# Design review: a nanobody against a DUF465 domain-containing protein

The target is a DUF465 domain-containing protein from a Bdellovibrionales bacterium.

Target sequence: MSDSEHDLVSEFPEFRDKIHDLKVTDGHFRALFERYHEVNKLVMAAEHRTQPMSEEEEGKLRKERMQLKDDLYSILTTESS

Starting nanobody, numbered sequentially like the target: QVKLEESGGGLVQAGGSLRLSCAASGSTSSIDRIGWFRQAPGKEREFVADISIALGFTYYADSVKGRFTIYRDNYKNTVYLQMNSLKPEDTAVYYCNALIRGERGRYWGQGTQVTVSS

Folding the sequences together gives this model.
């Protein structure tokens, strides 16, 4: 599956419906989701060596991807405070 | 646990600038992101900007891109929102928000009023 929206659903299938809902209704979730998609695409391109990228740049993007995934999960599991 | 204190709000003319501050205290090592939301009278609270605390990545709502800048201090305990080219539609109560790993929740400040007069 090449659609990045499915990449997050693949990671958290139990939240499929909530992911789709929040992407439409929550501007914060949407901003993080769109960046997750962009970063994942850049990292995949670097892994397949289709774009030049230094080890430092790739490492920074991989760290961002991991943090975004954790942040998105925290939002998906959040109850209102 | 985590306390957030906002400051820097006030009254400003359209086209002017303000800087908001959000000071975090308590169990700050568990904070993943600190950011700002705003709520105008009669509207829903909306995302403005945030920053990841450990790595410094920033994200902005489309309505504020190019006008607002979020950043943190050397010790990463205070987050600032520099608001330039302010418009009357930026008038709102601005709330600081922290996203906490492990507790799976958000903490909110009490809010600071920003009023932009035409």
């Amino acid at each position: 599956m090449s659609d990045s929206e499915h990449d997050l659903v693949s990671e958290f299938p139990e939240f499929r419906d909530k992911i789709h809902d929040l992407k439409v209704t929550d501007g914060h979730f949407r901003a993080l989701f769109e960046r997750y998609h962009e970063v994942n695409k850049l990292v995949m391109a670097a892994e397949h060596r289709t774009q030049p990228m230094s080890e430092e740049e790739e490492g920074k993007l991989r760290k961002e991807r991991m943090q975004l995934k954790d942040d998105l999960y925290s939002i998906l599991t959040t109850e209102s405070s | 646990q985590v306390k957030l204190e906002e400051s820097g709000g006030g009254l400003v003319q359209a086209g002017g600038s303000l800087r908001l501050s959000c000071a975090a205290s308590g169990s700050t090592s568990s904070i993943d992101r600190i950011g700002w939301f705003r709520q105008a009278p009669g509207k829903e609270r909306e995302f403005v900007a945030d920053i990841s605390i450990a790595l410094g990545f920033t994200y902005y709502a489309d309505s504020v891109k190019g006008r607002f800048t979020i950043y943190r201090d050397n010790y990463k305990n205070t987050v600032y929102l520099q608001m330039n080219s302010l418009k009357p539609e930026d008038t709102a109560v601005y709330y600081c928000n922290a996203l906490i790993r492990g507790e799976r929740g958000r903490y909110w400040g009490q809010g600071t009023q920003v009023t932009v007069s035409s």

Every structure and outcome here is computed, and none is measured in an assay.

## Serine in place of Leu99

Introducing serine in place of the binder's Leu99 keeps predicted affinity about level. This CDR3 leucine rests against the target's Asp71, Ser74 and Ile75. Serine offers much less nonpolar surface, but the mutant's pose is too uncertain to show how it copes. The starting design remains the incumbent.

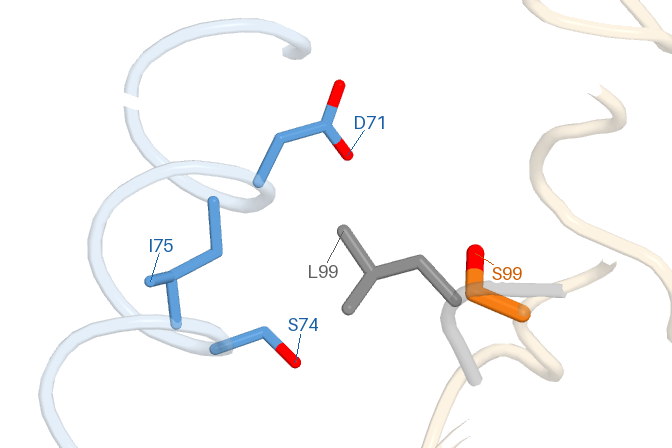
Serine in place of Leu99 near Asp71, Ser74 and Ile75, with the old side chain gray, the new one orange and target residues blue. Each close-up shows one of several predicted models, with close polar atoms joined by dashes; the text goes by what most predictions agree on, which may be fewer bonds.

## Lysine in place of Arg104

Lysine in place of Arg104, compared with the incumbent, is predicted to preserve affinity. The CDR3 arginine lies against the target's Thr77 and makes a backbone hydrogen bond to Thr78. Lysine holds no lasting contact, suggesting that those interactions contribute little. The mutation is not kept.

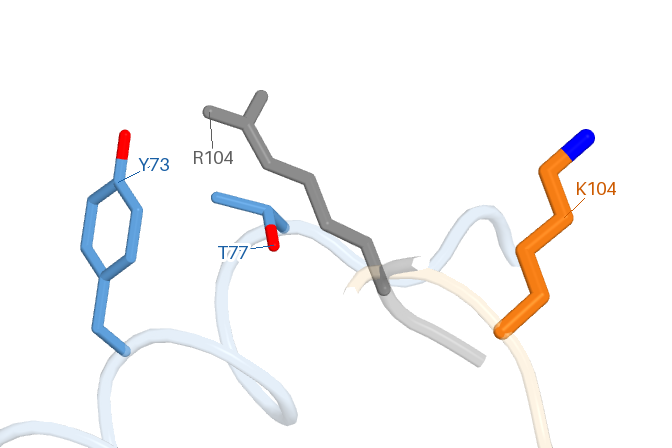
Lysine in place of Arg104, with the target's Tyr73 and Thr77.

## Asparagine in place of Asp32

Think of asparagine in place of Asp32 as an upgrade to predicted binding. The CDR1 aspartate puts a negative charge beside the target's Asp71. Asparagine, similar in size but neutral, hydrogen-bonds to both Asp70 and Asp71, probably turning repulsion into attraction. The binder's Gly102 also gains a backbone hydrogen bond to the target's Ser74. This mutant becomes the incumbent.

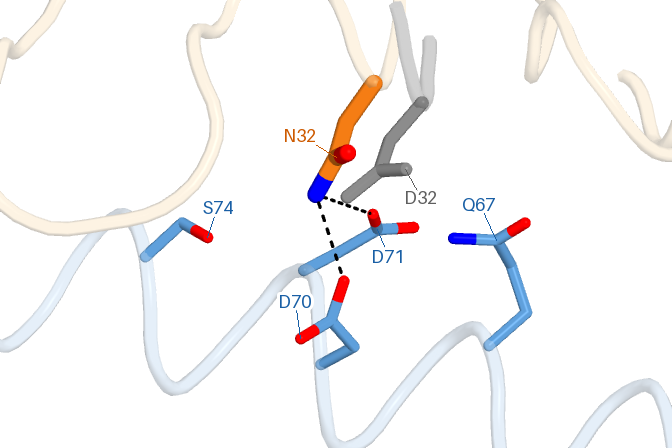
Asparagine in place of Asp32, with the target's Gln67, Asp70, Asp71 and Ser74.

## Tyrosine in place of Arg33, glutamine in place of Phe57

Next come tyrosine in place of Arg33 and glutamine in place of Phe57. Together they hurt predicted binding. In CDR1, Arg33 touches the target's Leu32 and Asp71 and forms a salt bridge with the latter; in CDR2, Phe57 leans on Glu64. The mutant cannot be placed reliably. Losing either the charge or the phenyl ring could be responsible, and both mutations are dropped.

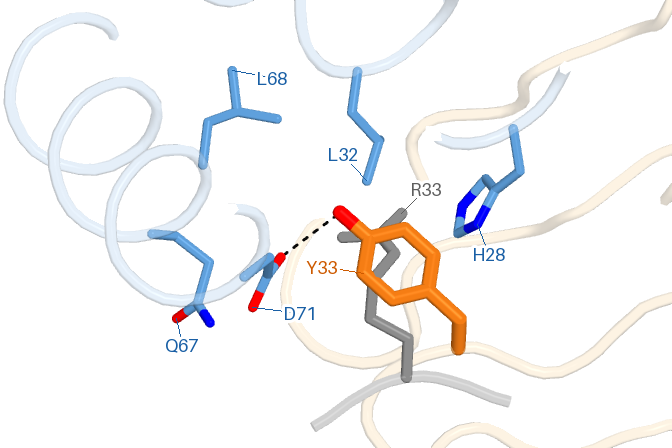
Tyrosine in place of Arg33, with the target's His28, Leu32, Gln67, Leu68 and Asp71.

## Isoleucine in place of Leu99

Introducing isoleucine in place of Leu99 raises predicted affinity. It retains contact with the target's Asp71 and Ile75 but leaves Ser74. The binder's Asn32 now packs against Gln67 and Asp71 while losing its bond to Asp70, its Tyr59 leaves Leu68, and the backbone bond to Ser74 passes from its Gly102 to its Glu103. The branched side chain may reseat the loop, though these mixed changes offer no clear cause. Ile99 is carried forward.

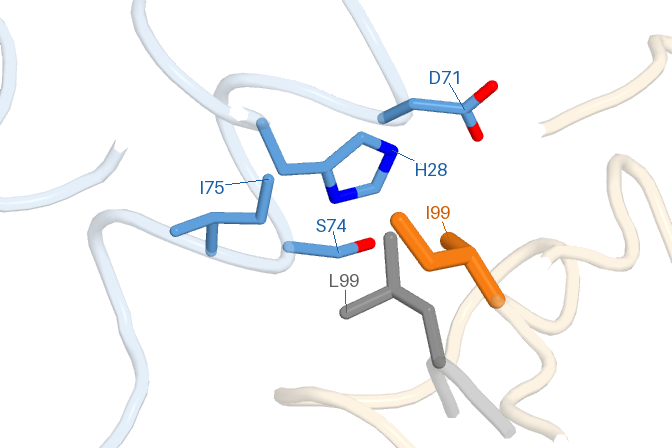
Isoleucine in place of Leu99, with the target's His28, Asp71, Ser74 and Ile75.

## Tyrosine in place of Arg106

Tyrosine in place of Arg106 is predicted to reduce affinity relative to the incumbent. Both side chains at this CDR3 position hydrogen-bond to the target's His28 and pack against His28 and Ile75, but only arginine forms a salt bridge with Asp26. That missing charge pair is the likeliest cause, although the binder's Asn32 also loses its packing against Asp71. Arg106 stays.

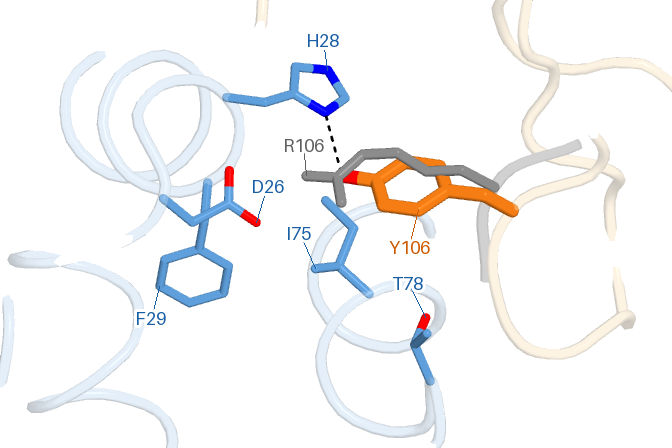
Tyrosine in place of Arg106, with the target's Asp26, His28, Phe29, Ile75 and Thr78.

## Tyrosine in place of Asp50

Think of tyrosine in place of Asp50 as a large downgrade to predicted binding. The CDR2 aspartate hydrogen-bonds to the target's His28, and no dependable pose emerges for the mutant. A bulky ring is presumably a poor substitute for a short carboxylate at the histidine. The incumbent stands.

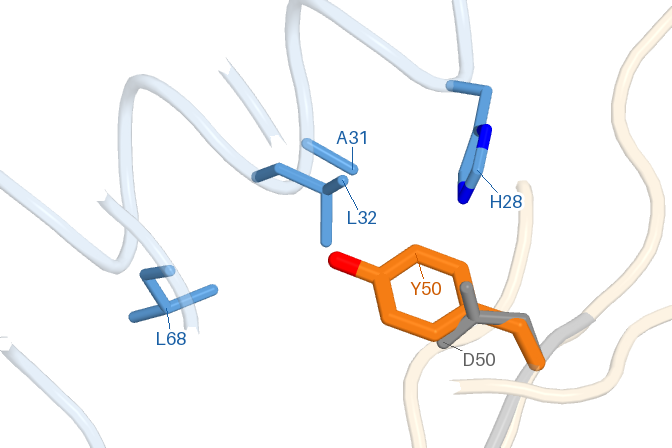
Tyrosine in place of Asp50, overlaid on the earlier design's pose, with the target's His28, Ala31, Leu32 and Leu68.

## Tyrosine in place of Arg33

Now consider tyrosine in place of Arg33 alone. It hurts predicted binding severely. The mutant's placement is uncertain, but tyrosine cannot reproduce arginine's salt bridge with the target's Asp71, and its ring may fit poorly beside Leu32. This mutation is damaging even with Phe57 intact, and it is discarded.

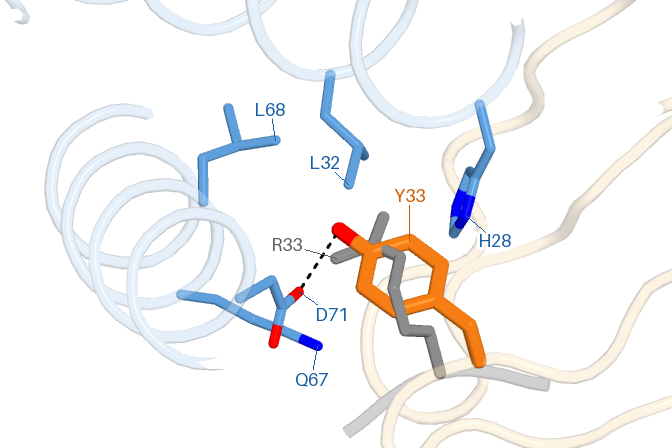
Tyrosine in place of Arg33, with the target's His28, Leu32, Gln67, Leu68 and Asp71.

## Glycine in place of Asp50, proline in place of Tyr59

Introducing glycine in place of Asp50 and proline in place of Tyr59 sharply lowers predicted affinity. Glycine has no side chain to bond with the target's His28. Proline replaces a CDR2 ring that covers the target's Leu32 and Arg35 and hydrogen-bonds to Glu64. Either could also disturb the backbone, but there is no trustworthy pose and their effects cannot be separated. Neither is kept.

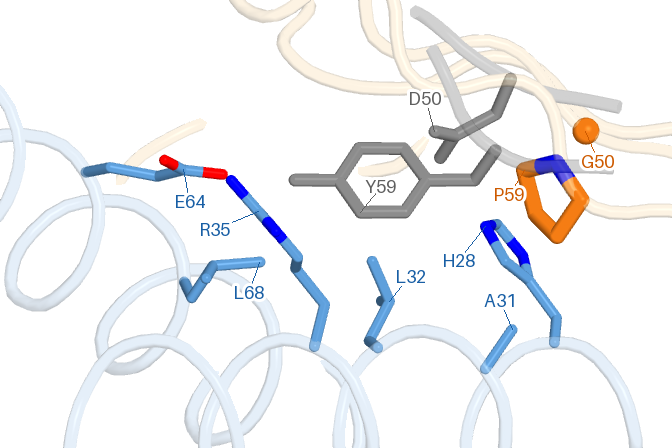
Glycine in place of Asp50 and proline in place of Tyr59, with the target's His28, Ala31, Leu32, Arg35, Glu64 and Leu68.

## Tyrosine in place of Asp50, arginine in place of Glu103

Tyrosine in place of Asp50 with arginine in place of Glu103 is predicted to reduce affinity greatly. The incumbent's Asp50 bonds to the target's His28, and its Glu103, in CDR3, makes a backbone bond to Ser74. The mutant's pose is unresolved. Tyr50 alone already causes a large drop, so little can be inferred about Arg103. Both are set aside.

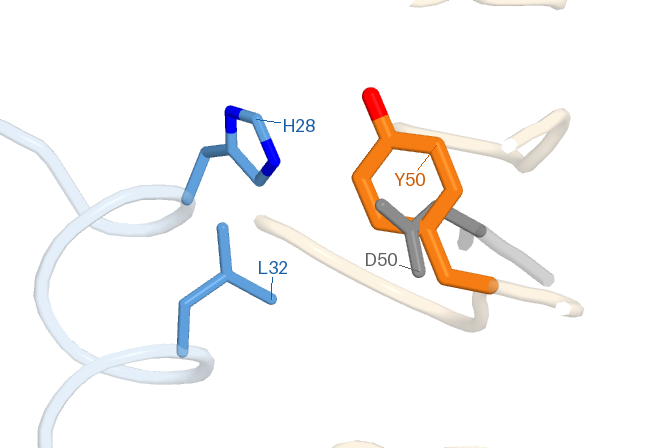
Tyrosine in place of Asp50, with the target's His28 and Leu32.

## Threonine in place of Asn32, aspartate in place of Tyr59

Think of threonine in place of Asn32 plus aspartate in place of Tyr59 as a major downgrade to predicted binding. Asn32 touches the target's Gln67 and bonds to Asp71, which the shorter threonine may not reach. Aspartate would bring a negative charge near the target's Glu64 and replace the ring over Leu32 and Arg35. Without a reliable pose, both explanations remain tentative. The incumbent is unchanged.

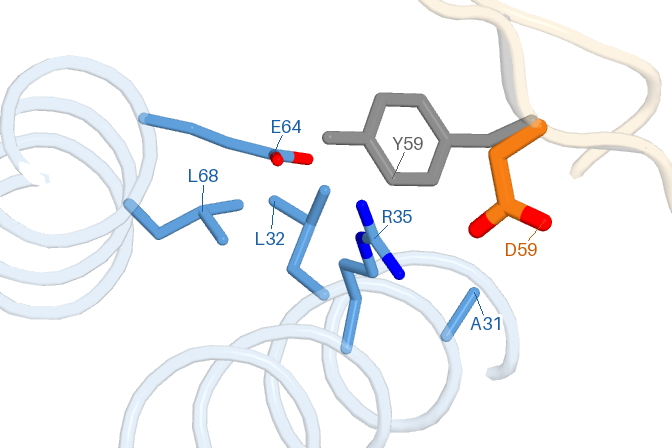
Aspartate in place of Tyr59, overlaid on the earlier design's pose, with the target's Ala31, Leu32, Arg35, Glu64 and Leu68.

## Asparagine in place of Arg104

Take asparagine in place of Arg104. It hurts predicted binding. Where arginine rests on the target's Thr77, asparagine makes a backbone hydrogen bond to Thr77 and bonds to the backbone of Glu79. The binder's Ile99 gains contact with His28, and its Ile100 and Gly102 take over from Glu103 in bonding to Ser74, while Asn32 loses packing against Asp71. These contacts do not explain the decline, and the mutation is dropped.

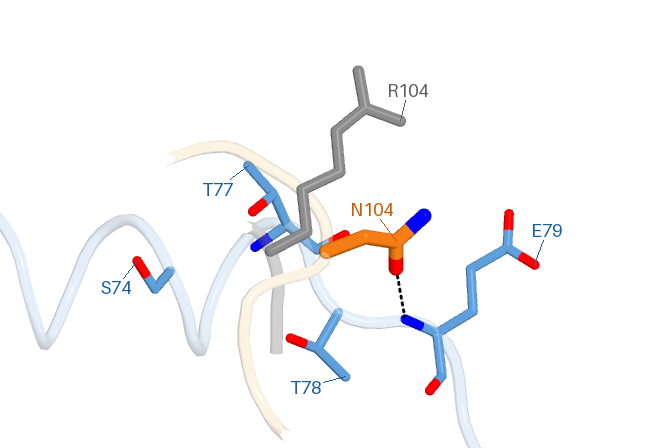
Asparagine in place of Arg104, with the target's Ser74, Thr77, Thr78 and Glu79.

## Phenylalanine in place of Asn97, serine in place of Arg104

Introducing phenylalanine in place of Asn97 and serine in place of Arg104 raises predicted affinity. Asn97, in CDR3, only grazes the target's His28, whereas phenylalanine packs against it. Serine keeps the contact with Thr77 and adds a hydrogen bond to it. Fuller coverage of the histidine and the new polar contact are both plausible contributors. The pair enters the incumbent together.

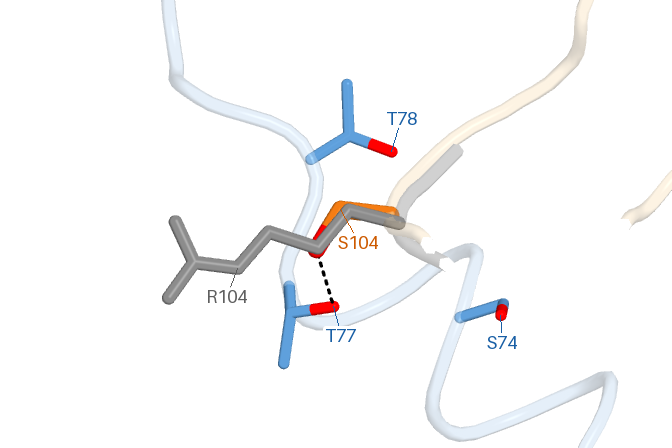
Serine in place of Arg104, with the target's Ser74, Thr77 and Thr78.

## Methionine in place of Ile34

Methionine in place of Ile34, compared with the incumbent, is predicted to preserve affinity. Neither residue at this CDR1 position maintains contact with the target, which probably explains the tolerance for a hydrophobic swap. Ile34 stays.

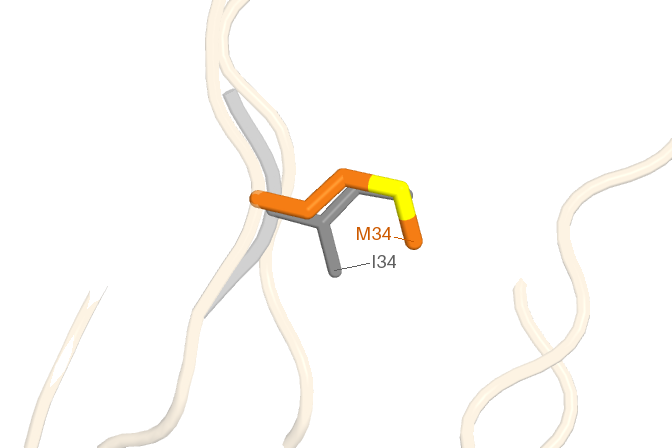
Methionine in place of Ile34, with no target residue close enough to draw.

## Glutamine in place of Glu103

Think of glutamine in place of Glu103 as neutral for predicted binding. Both make the same backbone hydrogen bond to the target's Ser74, so removing the side chain's charge appears to matter little. The incumbent keeps Glu103.

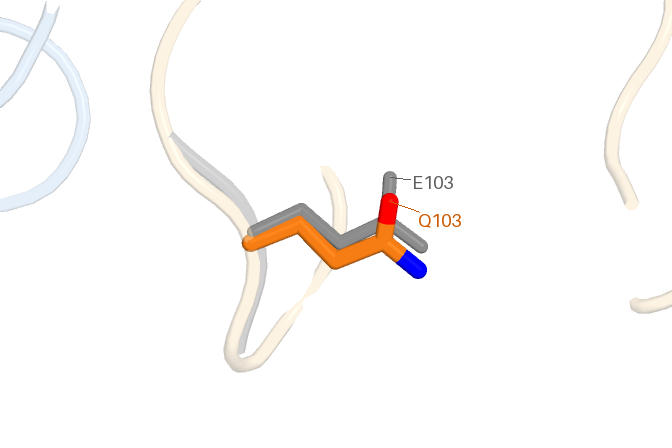
Glutamine in place of Glu103, with no target residue near enough to show.

## Tyrosine in place of Arg33, valine in place of Ser104

Consider tyrosine in place of Arg33 together with valine in place of Ser104. They hurt predicted binding badly and leave the pose in doubt. Tyrosine again forfeits the salt bridge with the target's Asp71, and valine lacks a hydroxyl for Thr77. The earlier result for Tyr33 alone could account for the drop, so valine's effect is unknown. Neither is retained.

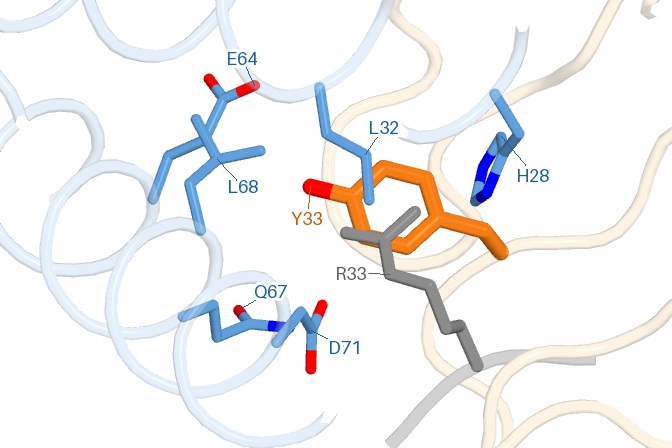
Tyrosine in place of Arg33, with the target's His28, Leu32, Glu64, Gln67, Leu68 and Asp71.

## Lysine in place of Asn32, tyrosine in place of Phe97

Introducing lysine in place of Asn32 and tyrosine in place of Phe97 greatly lowers predicted affinity. Lysine trades asparagine's contact with the target's Gln67 and bond to Asp71 for a salt bridge with Asp71 and a bond to Ser74. Tyrosine still packs against His28 and adds a hydrogen bond. However, the binder's Ile99 leaves Asp71 and its Glu103 loses the backbone bond to Ser74. The larger side chains may displace CDR3, but the contacts hardly explain so large a loss. Both are dropped.

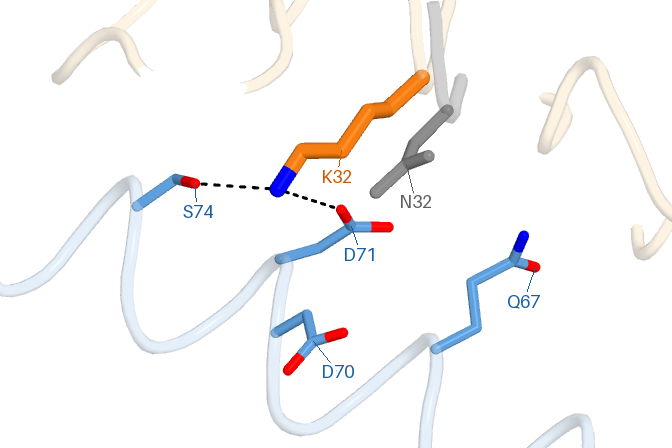
Lysine in place of Asn32, with the target's Gln67, Asp70, Asp71 and Ser74.

## Valine in place of Tyr59, lysine in place of Ile99

Valine in place of Tyr59 with lysine in place of Ile99 is predicted to enhance affinity over the incumbent. Valine gives up the hydrogen bond to the target's Glu64 but keeps Leu32 and Arg35 and adds Ala31. Lysine leaves Asp71 and Ile75 for a salt bridge with Glu79.

Elsewhere, the binder's Arg101 gains a salt bridge with Asp71, its Phe47 reaches Ala31, and its Phe57 replaces Leu55 against Lys63. The hydrogen bonds from its Glu103 to Ser74 and its Ser104 to Thr77 disappear. Closer nonpolar packing and better charge pairing may both help, though neither mutation is tested alone. Both are kept.

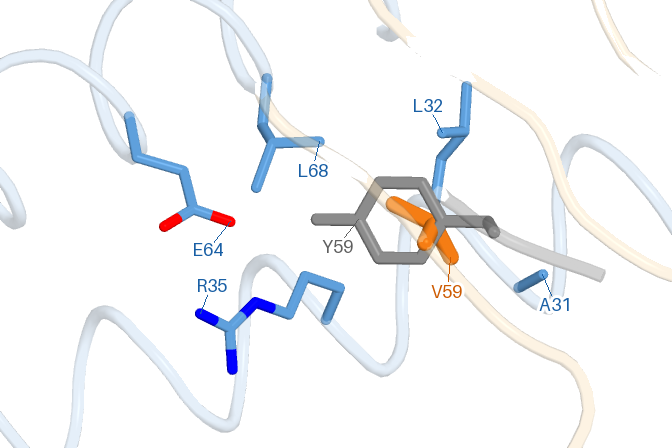
Valine in place of Tyr59, with the target's Ala31, Leu32, Arg35, Glu64 and Leu68.

## The resulting design

This last mutant is the best overall. It carries Asn32, Val59, Phe97, Lys99 and Ser104, has a confidently modelled interface, and is predicted to bind far better than the starting nanobody.

Final sequence: QVKLEESGGGLVQAGGSLRLSCAASGSTSSINRIGWFRQAPGKEREFVADISIALGFTVYADSVKGRFTIYRDNYKNTVYLQMNSLKPEDTAVYYCFAKIRGESGRYWGQGTQVTVSS

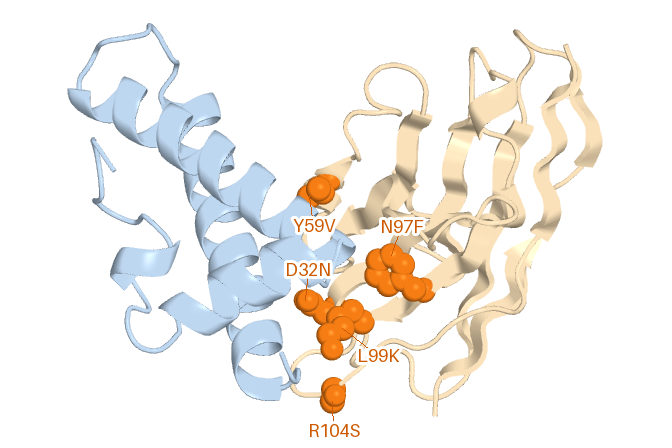
The final complex, with the target pale blue, the binder pale orange and side chains that differ from the start as orange spheres.

## What the target wants from a binder

The predictions favor positive or neutral polar partners for the target's acidic residues. Its Asp71 takes salt bridges from the binder's Arg33 and Arg101 and a hydrogen bond from Asn32, while Asp26 pairs with Arg106 and Glu79 with Lys99. Single mutations support arginine at 33 and 106 and a neutral amide at 32.

The target's His28 is the other focus, hydrogen-bonded by the binder's Asp50 and Arg106 and surrounded by Phe97 and the framework's Phe37 and Phe47. Nearby, the target's Ala31, Leu32 and Arg35 accept a compact hydrophobic valine at binder position 59, and the binder's Phe57 covers Lys60, Lys63 and Glu64. A small serine suits position 104, although, like Val59, Phe97 and Lys99, it is favored only as part of a pair. Positions 34 and 103 tolerate conservative swaps without benefit.

The predictions argue against tyrosine at binder positions 33, 50 or 106, aspartate at 32 and asparagine at 104. Proline or aspartate at 59, glycine at 50, and Lys32 with Tyr97 are suspect, but only from combined mutations. Extra hydrogen bonds or salt bridges do not by themselves ensure better predicted binding, so judge each alongside the contacts it displaces.